# A minibinder on the MPN domain of ABO_0214

The surface this binder covered was formed mainly by two helices of the target, where nonpolar side chains lay among charged ones. The target was the MPN domain of the UPF0758 protein ABO_0214 from Alcanivorax borkumensis, and the binder had 69 residues. Every structure and outcome here came from a prediction model, and real binding may differ.

Target sequence: PLDNPDKAGQLLTAQLRGLPFEVFACLFLDNKHRLIAFEKLFQGTIDAAAVYPREVVRRAMEHNAAAVILAHNHPSGVAEPSQSDHAITRRLVEALGLVEVRVLDHLVIGDGGWVSLASRGAV

Starting binder: MRWRRSRRMAERGRRILEAIRRLARSAPEEGGDDAREVLRVAIDLFESSGDDRFLERFWRRFRRARRRQ

The two are predicted to dock like this:
Amino acid sequence: PLDNPDKAGQLLTAQLRGLPFEVFACLFLDNKHRLIAFEKLFQGTIDAAAVYPREVVRRAMEHNAAAVILAHNHPSGVAEPSQSDHAITRRLVEALGLVEVRVLDHLVIGDGGWVSLASRGAV
Amino acid sequence: MRWRRSRRMAERGRRILEAIRRLARSAPEEGGDDAREVLRVAIDLFESSGDDRFLERFWRRFRRARRRQ
């Protein structure tokens, strides 16, 4: 179970760090925050136009998820969130909110660790 | 008893689907792309699966979310 933020960060770092391109991924969680599924949904240059909220909603509903943790990596290794990362996050919170799926966090994965948008008040 | 449940569920599912389609047509295209797209997702998933229980779950969640706006 993903019962603390460090477990999610460790899992996502193991899956996403070091990749030579950006990958946007989701952890789909049940109402007790247990992992239902991990999916890499989009790859290539990730910006607001490349992330499709309808597809994230589709996958969340197919899994009957109650919550999600969003993640992506920066191939540069620098985990600092961009303005585009914030925009994508806001869109996804709004879209998933329409079906009562909570976005618990968005983790940006770098070489030395991750940055949590929730810890920055952005979620 | 089983076929009665099936008939009742199918009738309810049709009503829900009609409501979703009607709302999708009226959803604002500008500034509301996500709402229209979310409603379309529900239609598409039902059409591919035929799962009335999915429609009921989606509709319940969607209506609750709207009441909070």

At the outset, the binder's second helix ran past the target's Arg54, Arg58, Arg91 and Glu94. Its third helix covered the target's Met61, Leu98 and Val99 and reached Asn64 and Glu100 in the adjoining loops.

## Around the target's Met61 and Leu98

The first mutant changed the binder's Gly31 to Phe and Phe54 to Leu, and it scored above the starting design. Loop position 31 stayed clear of the target, while Leu54 rested against the target's Met61, as the phenylalanine had. The binder's Arg57 and Arg61 also made new contacts with that methionine. The smaller leucine may have let the helix settle, though neither change was tested alone. This mutant became the current lead.

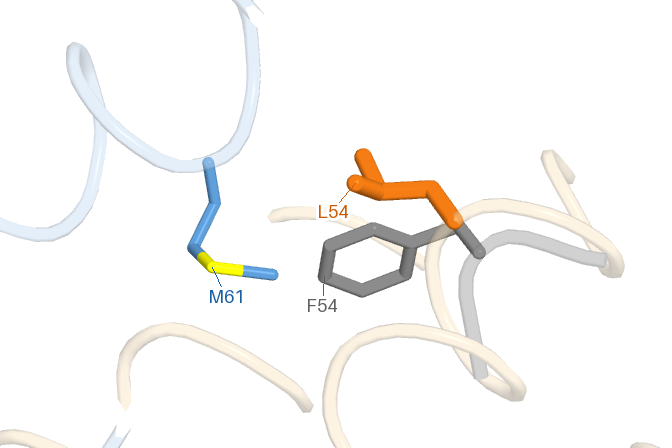
Phe54 to Leu beside the target's Met61, with the old side chain gray, the new one orange and target residues blue. Dashes in these pictures mark polar contacts in a single prediction; only those that persist from model to model count as bonds in the text.

Changing the binder's Val41 to Asp, Arg61 to Met and Arg68 to Trp was predicted to diminish binding sharply. The model could not place this mutant reliably. In the current lead, Val41 had lain against the target's Arg54 and Arg58, Arg61 had hydrogen-bonded to the target's Asn64 and nearby backbone, and Arg68 had formed a salt bridge with the target's Glu100. Any of these could have mattered.

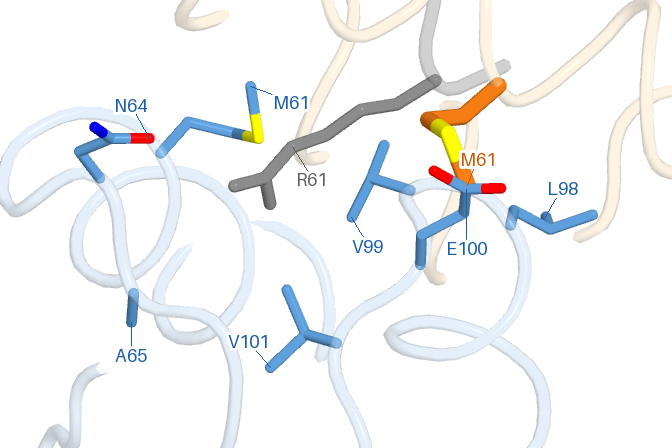
Arg61 to Met, laid onto the earlier pose, near the target's Met61, Asn64, Val99 and Glu100.

With Ser48 to Arg and Arg61 to Thr in the binder, predicted affinity decreased steeply. Position 48 made no lasting contact either way. Threonine, too short for the arginine's hydrogen bonds, touched the target's Leu98 instead. The binder shifted, and its Leu45 left the target's Arg58 and Glu62.

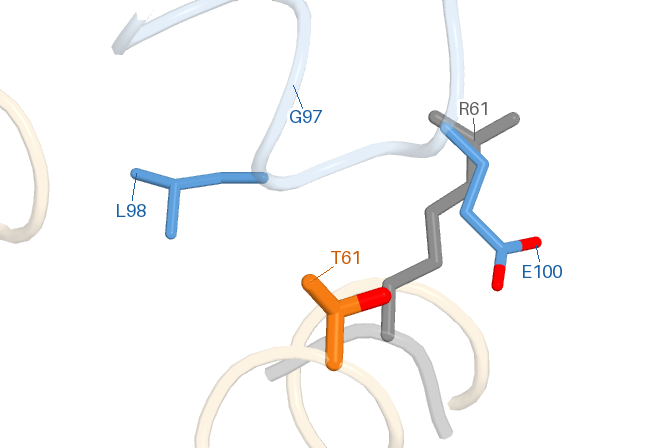
Arg61 to Thr near the target's Gly97, Leu98 and Glu100, with the old binder laid onto the new pose.

The next mutant combined the binder changes Asp34 to Leu, Ser48 to Arg and Arg61 to Thr, and it outperformed the current lead in silico. The binder again shifted, with Thr61 on the target's Leu98. Asp34 had paired with the target's Arg91 but sat close to the like-charged Glu94. Leucine nestled against the target's Pro53, Ala95, Arg91 and Glu94.

Only position 34 separated this mutant from the previous one, so the leucine made the difference, probably by trading repulsion for nonpolar contact. All three changes were carried forward.

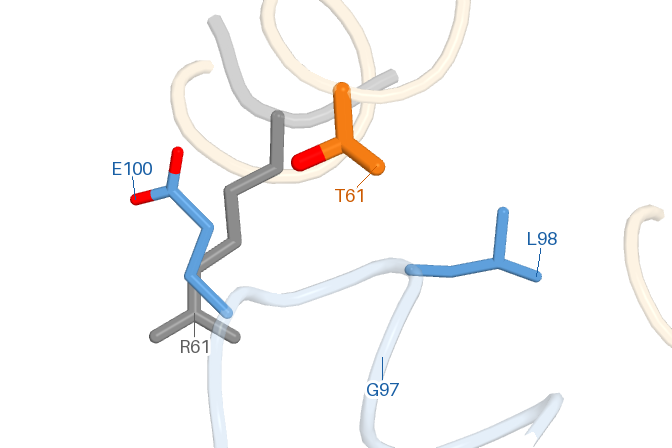
Arg61 to Thr near the target's Gly97, Leu98 and Glu100, with the old binder laid onto this mutant's pose.

Predicted affinity increased with the binder changes Ala35 to Lys and Ala65 to Leu. Alanine 35 had only grazed the target's Leu98, whereas lysine lay along it and formed a salt bridge with the target's Glu94. Position 65 stayed off the target, and the binder's Arg64 lost its bridge to the target's Glu100. Lysine, with a nonpolar stem and a charged tip, seemed the likelier contributor. Both changes joined the current lead.

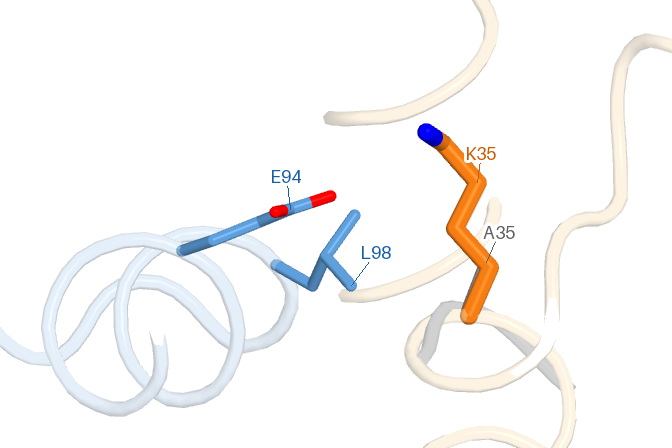
Ala35 to Lys beside the target's Glu94 and Leu98.

A mutant carrying Arg53 to Val and Arg57 to Met in the binder's third helix scored far below the current lead. Valine no longer reached the target's Met61. Methionine kept the arginine's contacts with the target's Val99 and Glu100, but offered no positive charge near that glutamate. Lost reach or lost charge could have been responsible.

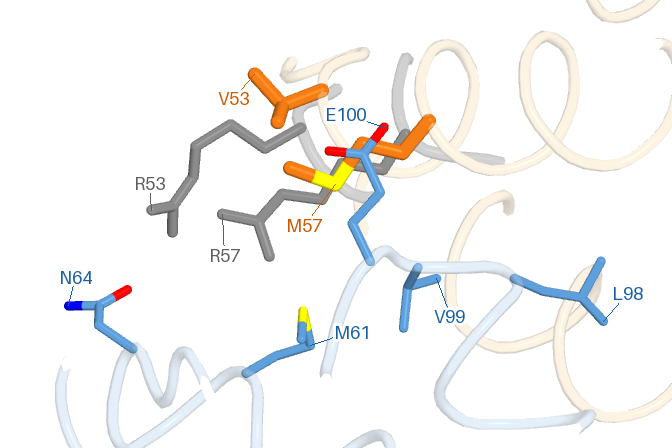
Arg57 to Met and Arg53 to Val near the target's Met61, Val99 and Glu100.

## Around the target's Arg54, Arg58 and Glu94

Changing the binder's Val41 to Glu and Arg68 to Ala left predicted affinity about level. Glutamate formed a salt bridge with the target's Arg54, but gave up the valine's contact with the target's Val57, and the binder's Glu37 lost its own bridge to Arg54. The gains and losses apparently cancelled. Position 68 was by then away from the target.

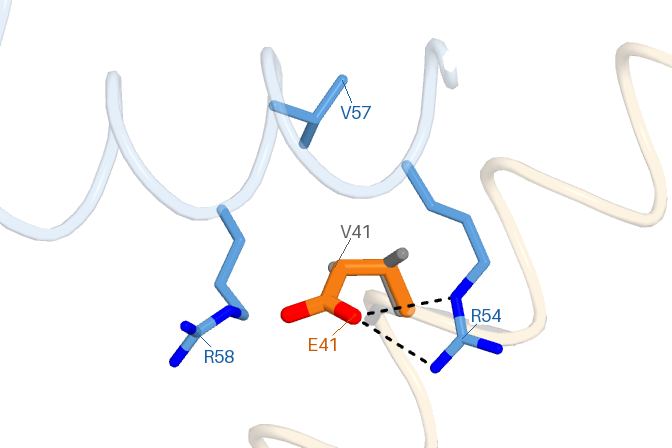
Val41 to Glu beside the target's Arg54, Val57 and Arg58.

The binder changes Gly32 to Asp and Phe58 to Tyr also scored alongside the current lead. Tyrosine covered the target's Leu98 as phenylalanine had, suggesting room for a hydroxyl. Asp32 brought a like charge near the target's Glu94, at no evident net cost.

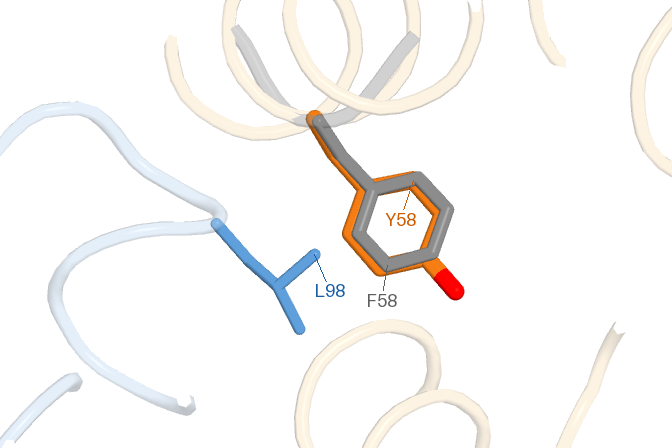
Phe58 to Tyr against the target's Leu98.

Pairing Gly32 to Asp with Val41 to Glu in the binder made little difference in silico. Asp32 again neighboured the target's Glu94. Glu41 now bridged to both Arg54 and Arg58 of the target, but the Val57 contact and the bridge from the binder's Glu37 to Arg54 were again lost. New salt bridges, it seemed, need not add up to a better interface.

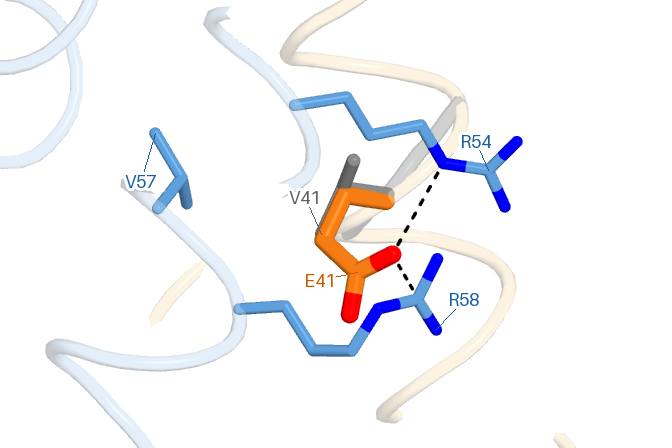
Val41 to Glu, in the mutant with Asp32, near the target's Arg54, Val57 and Arg58.

The mutant with Ala24 to Arg, Val41 to Glu and Asp51 to Asn in the binder underperformed badly in silico. Here Glu41 touched only the target's Arg58, without a salt bridge. Positions 24 and 51 were outside the interface, and Glu41 had been tolerated before, so the contacts did not fully explain the drop. An effect on the binder's own fold was possible.

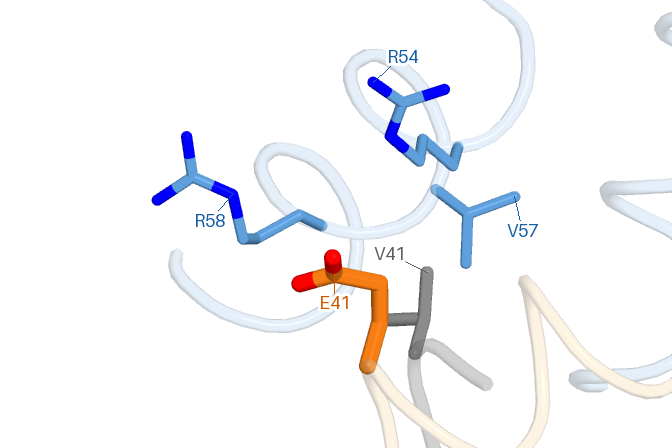
Val41 to Glu, in the mutant with Arg24 and Asn51, near the target's Arg54, Val57 and Arg58.

Predicted binding held steady when the binder's Gly32 went to Asp and Ser49 to Thr. Position 49 stayed away from the target, and Asp32 once more approached the target's Glu94. Perhaps an exposed loop could accommodate that repulsion. The current lead was kept.

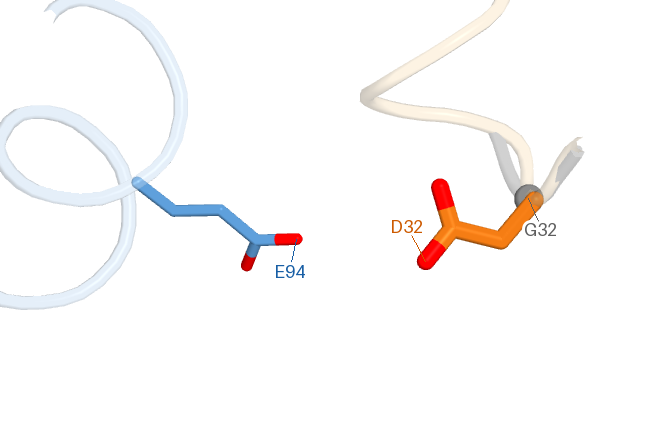
Gly32 to Asp near the target's Glu94.

## Along both contact helices

Together, the binder changes Leu34 to Tyr, Lys35 to Gly and Val41 to Leu were predicted to diminish binding greatly. No dependable arrangement of the complex emerged. Tyrosine may have crowded the site between the target's Pro53 and Ala95. Glycine removed the side chain that had reached the target's Glu94 and Leu98, and it tends to loosen helices. The larger leucine's role could not be separated.

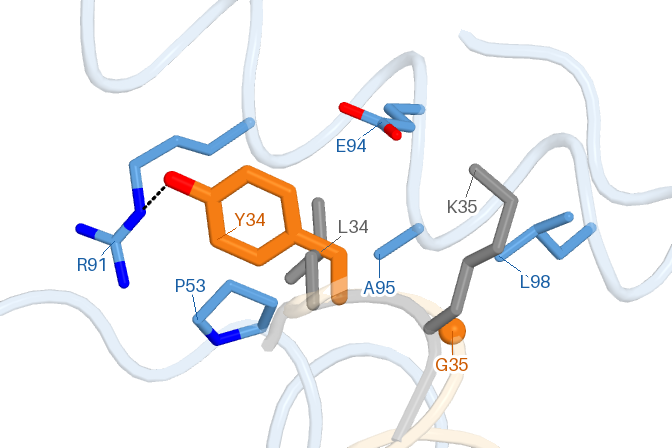
Leu34 to Tyr and Lys35 to Gly near the target's Pro53, Arg91, Glu94, Ala95 and Leu98.

Val41 to Asp with Arg57 to Tyr in the binder scored well below the current lead, and its position on the target was uncertain. Aspartate, short and a poor helix former, replaced the valine that had touched the target's Arg54, Val57 and Arg58. Tyrosine removed a positive charge beside the target's Glu100. Either could have contributed.

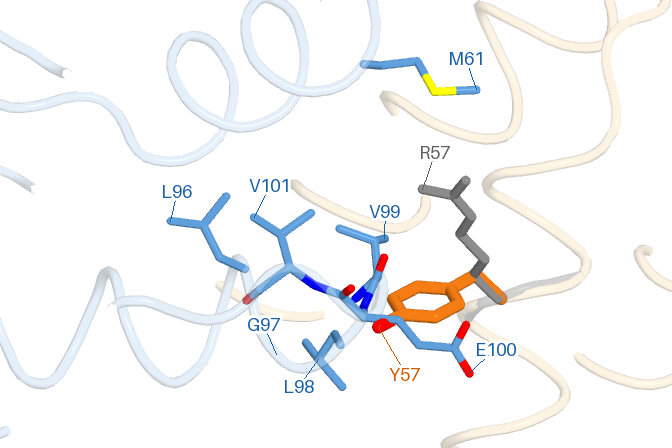
Arg57 to Tyr, laid onto the earlier pose, near the target's Leu98, Val99 and Glu100.

Predicted affinity decreased markedly with the binder changes Leu34 to Asp and Val41 to Glu. Glu41 bridged to the target's Arg54, as it had in tolerated mutants. Asp34 regained its bridge to the target's Arg91, but faced Glu94 again and lost the leucine's contacts with Pro53 and Ala95. Given the earlier comparison at position 34, the aspartate was the likelier cause.

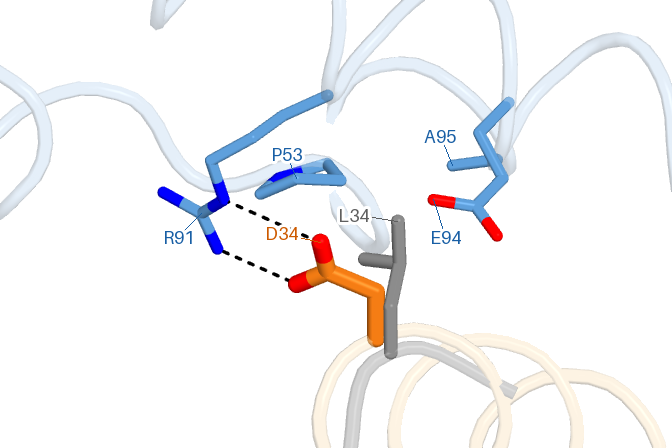
Leu34 to Asp among the target's Pro53, Arg91, Glu94 and Ala95.

Changing the binder's Leu54 to Tyr and Phe58 to His produced a mutant that underperformed by a wide margin in silico. Tyrosine kept the leucine's contacts with the target's Met61 and Val99, reached Asn64 and hydrogen-bonded to the backbone of the target's Ala65. However, histidine left the target's Leu98 for Val99, and the binder's Lys35 lost its bridge to the target's Glu94. Those losses may have outweighed the new contacts.

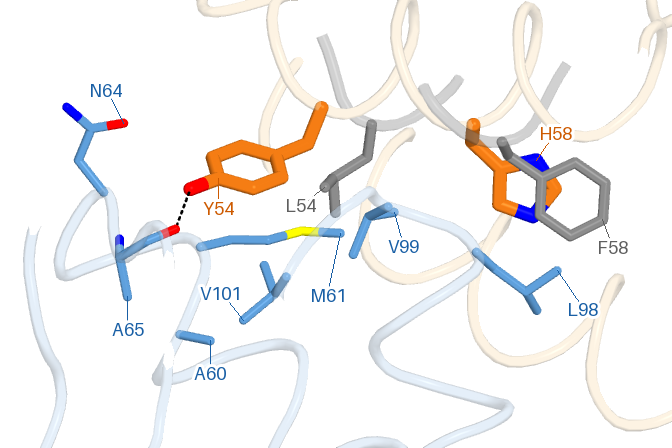
Leu54 to Tyr and Phe58 to His near the target's Met61, Asn64, Ala65, Leu98 and Val99.

The binder changes Val38 to Lys and Arg53 to Trp scored far below the current lead, and the model found no convincing placement. Val38 had sat against the target's Ala95 and Leu98, where a lysine would probably bury its charge. Tryptophan also put a bulky ring where arginine had met the target's Met61, so the cause remained unresolved.

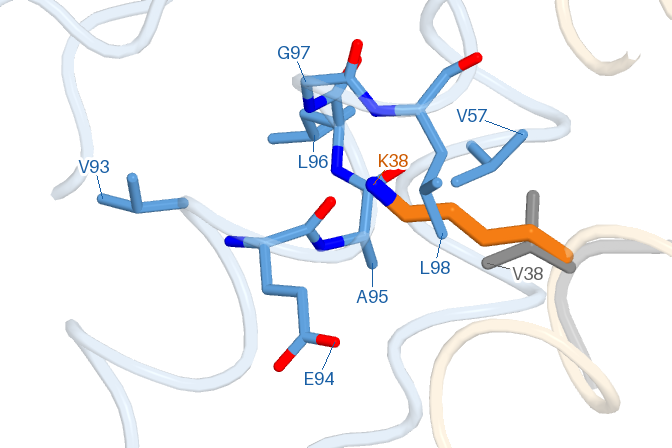
Val38 to Lys, laid onto the earlier pose, near the target's Val57, Ala95 and Leu98.

## The whole interface

The best design overall was the mutant that introduced Lys35 and Leu65, retaining Phe31, Leu34, Arg48, Leu54 and Thr61 from earlier leads. It scored far above the starting binder, with a confidently predicted interface.

Final binder: MRWRRSRRMAERGRRILEAIRRLARSAPEEFGDLKREVLRVAIDLFERSGDDRLLERFWRTFRRLRRRQ

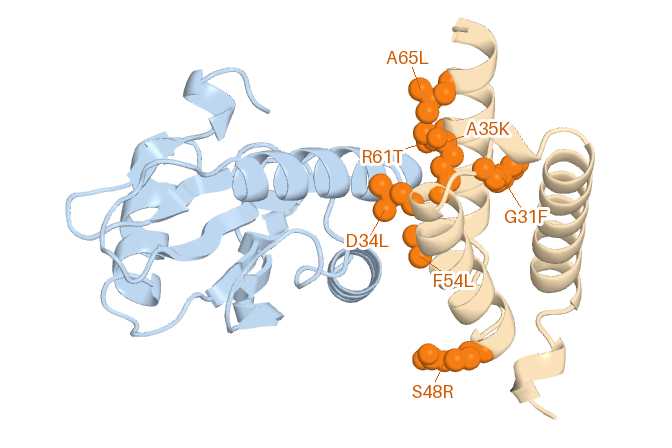
The final complex, with the target pale blue, the binder pale orange and side chains differing from the start as orange spheres.

The predictions favored nonpolar cover for the target's Pro53, Val57, Met61, Ala95, Leu98 and Val99. On the binder, that meant leucine at 34, the best-isolated gain, valine at 38, leucines at 45 and 54, and phenylalanine or tyrosine at 58. Position 41 accepted valine or, in some combinations, glutamate.

Around that core, they favored long charged side chains: the binder's Lys35 toward the target's Glu94, Glu37 toward Arg54 and Arg91, Arg53 over Met61, and Arg57 and Arg60 near Glu100.

They argued most clearly against aspartate at binder position 34. More tentatively, since these changes came in combination, they disfavored aspartate at 41, lysine at 38, glycine at 35, tyrosine at 34 or 54, histidine at 58, and removing the arginines at 53 and 57.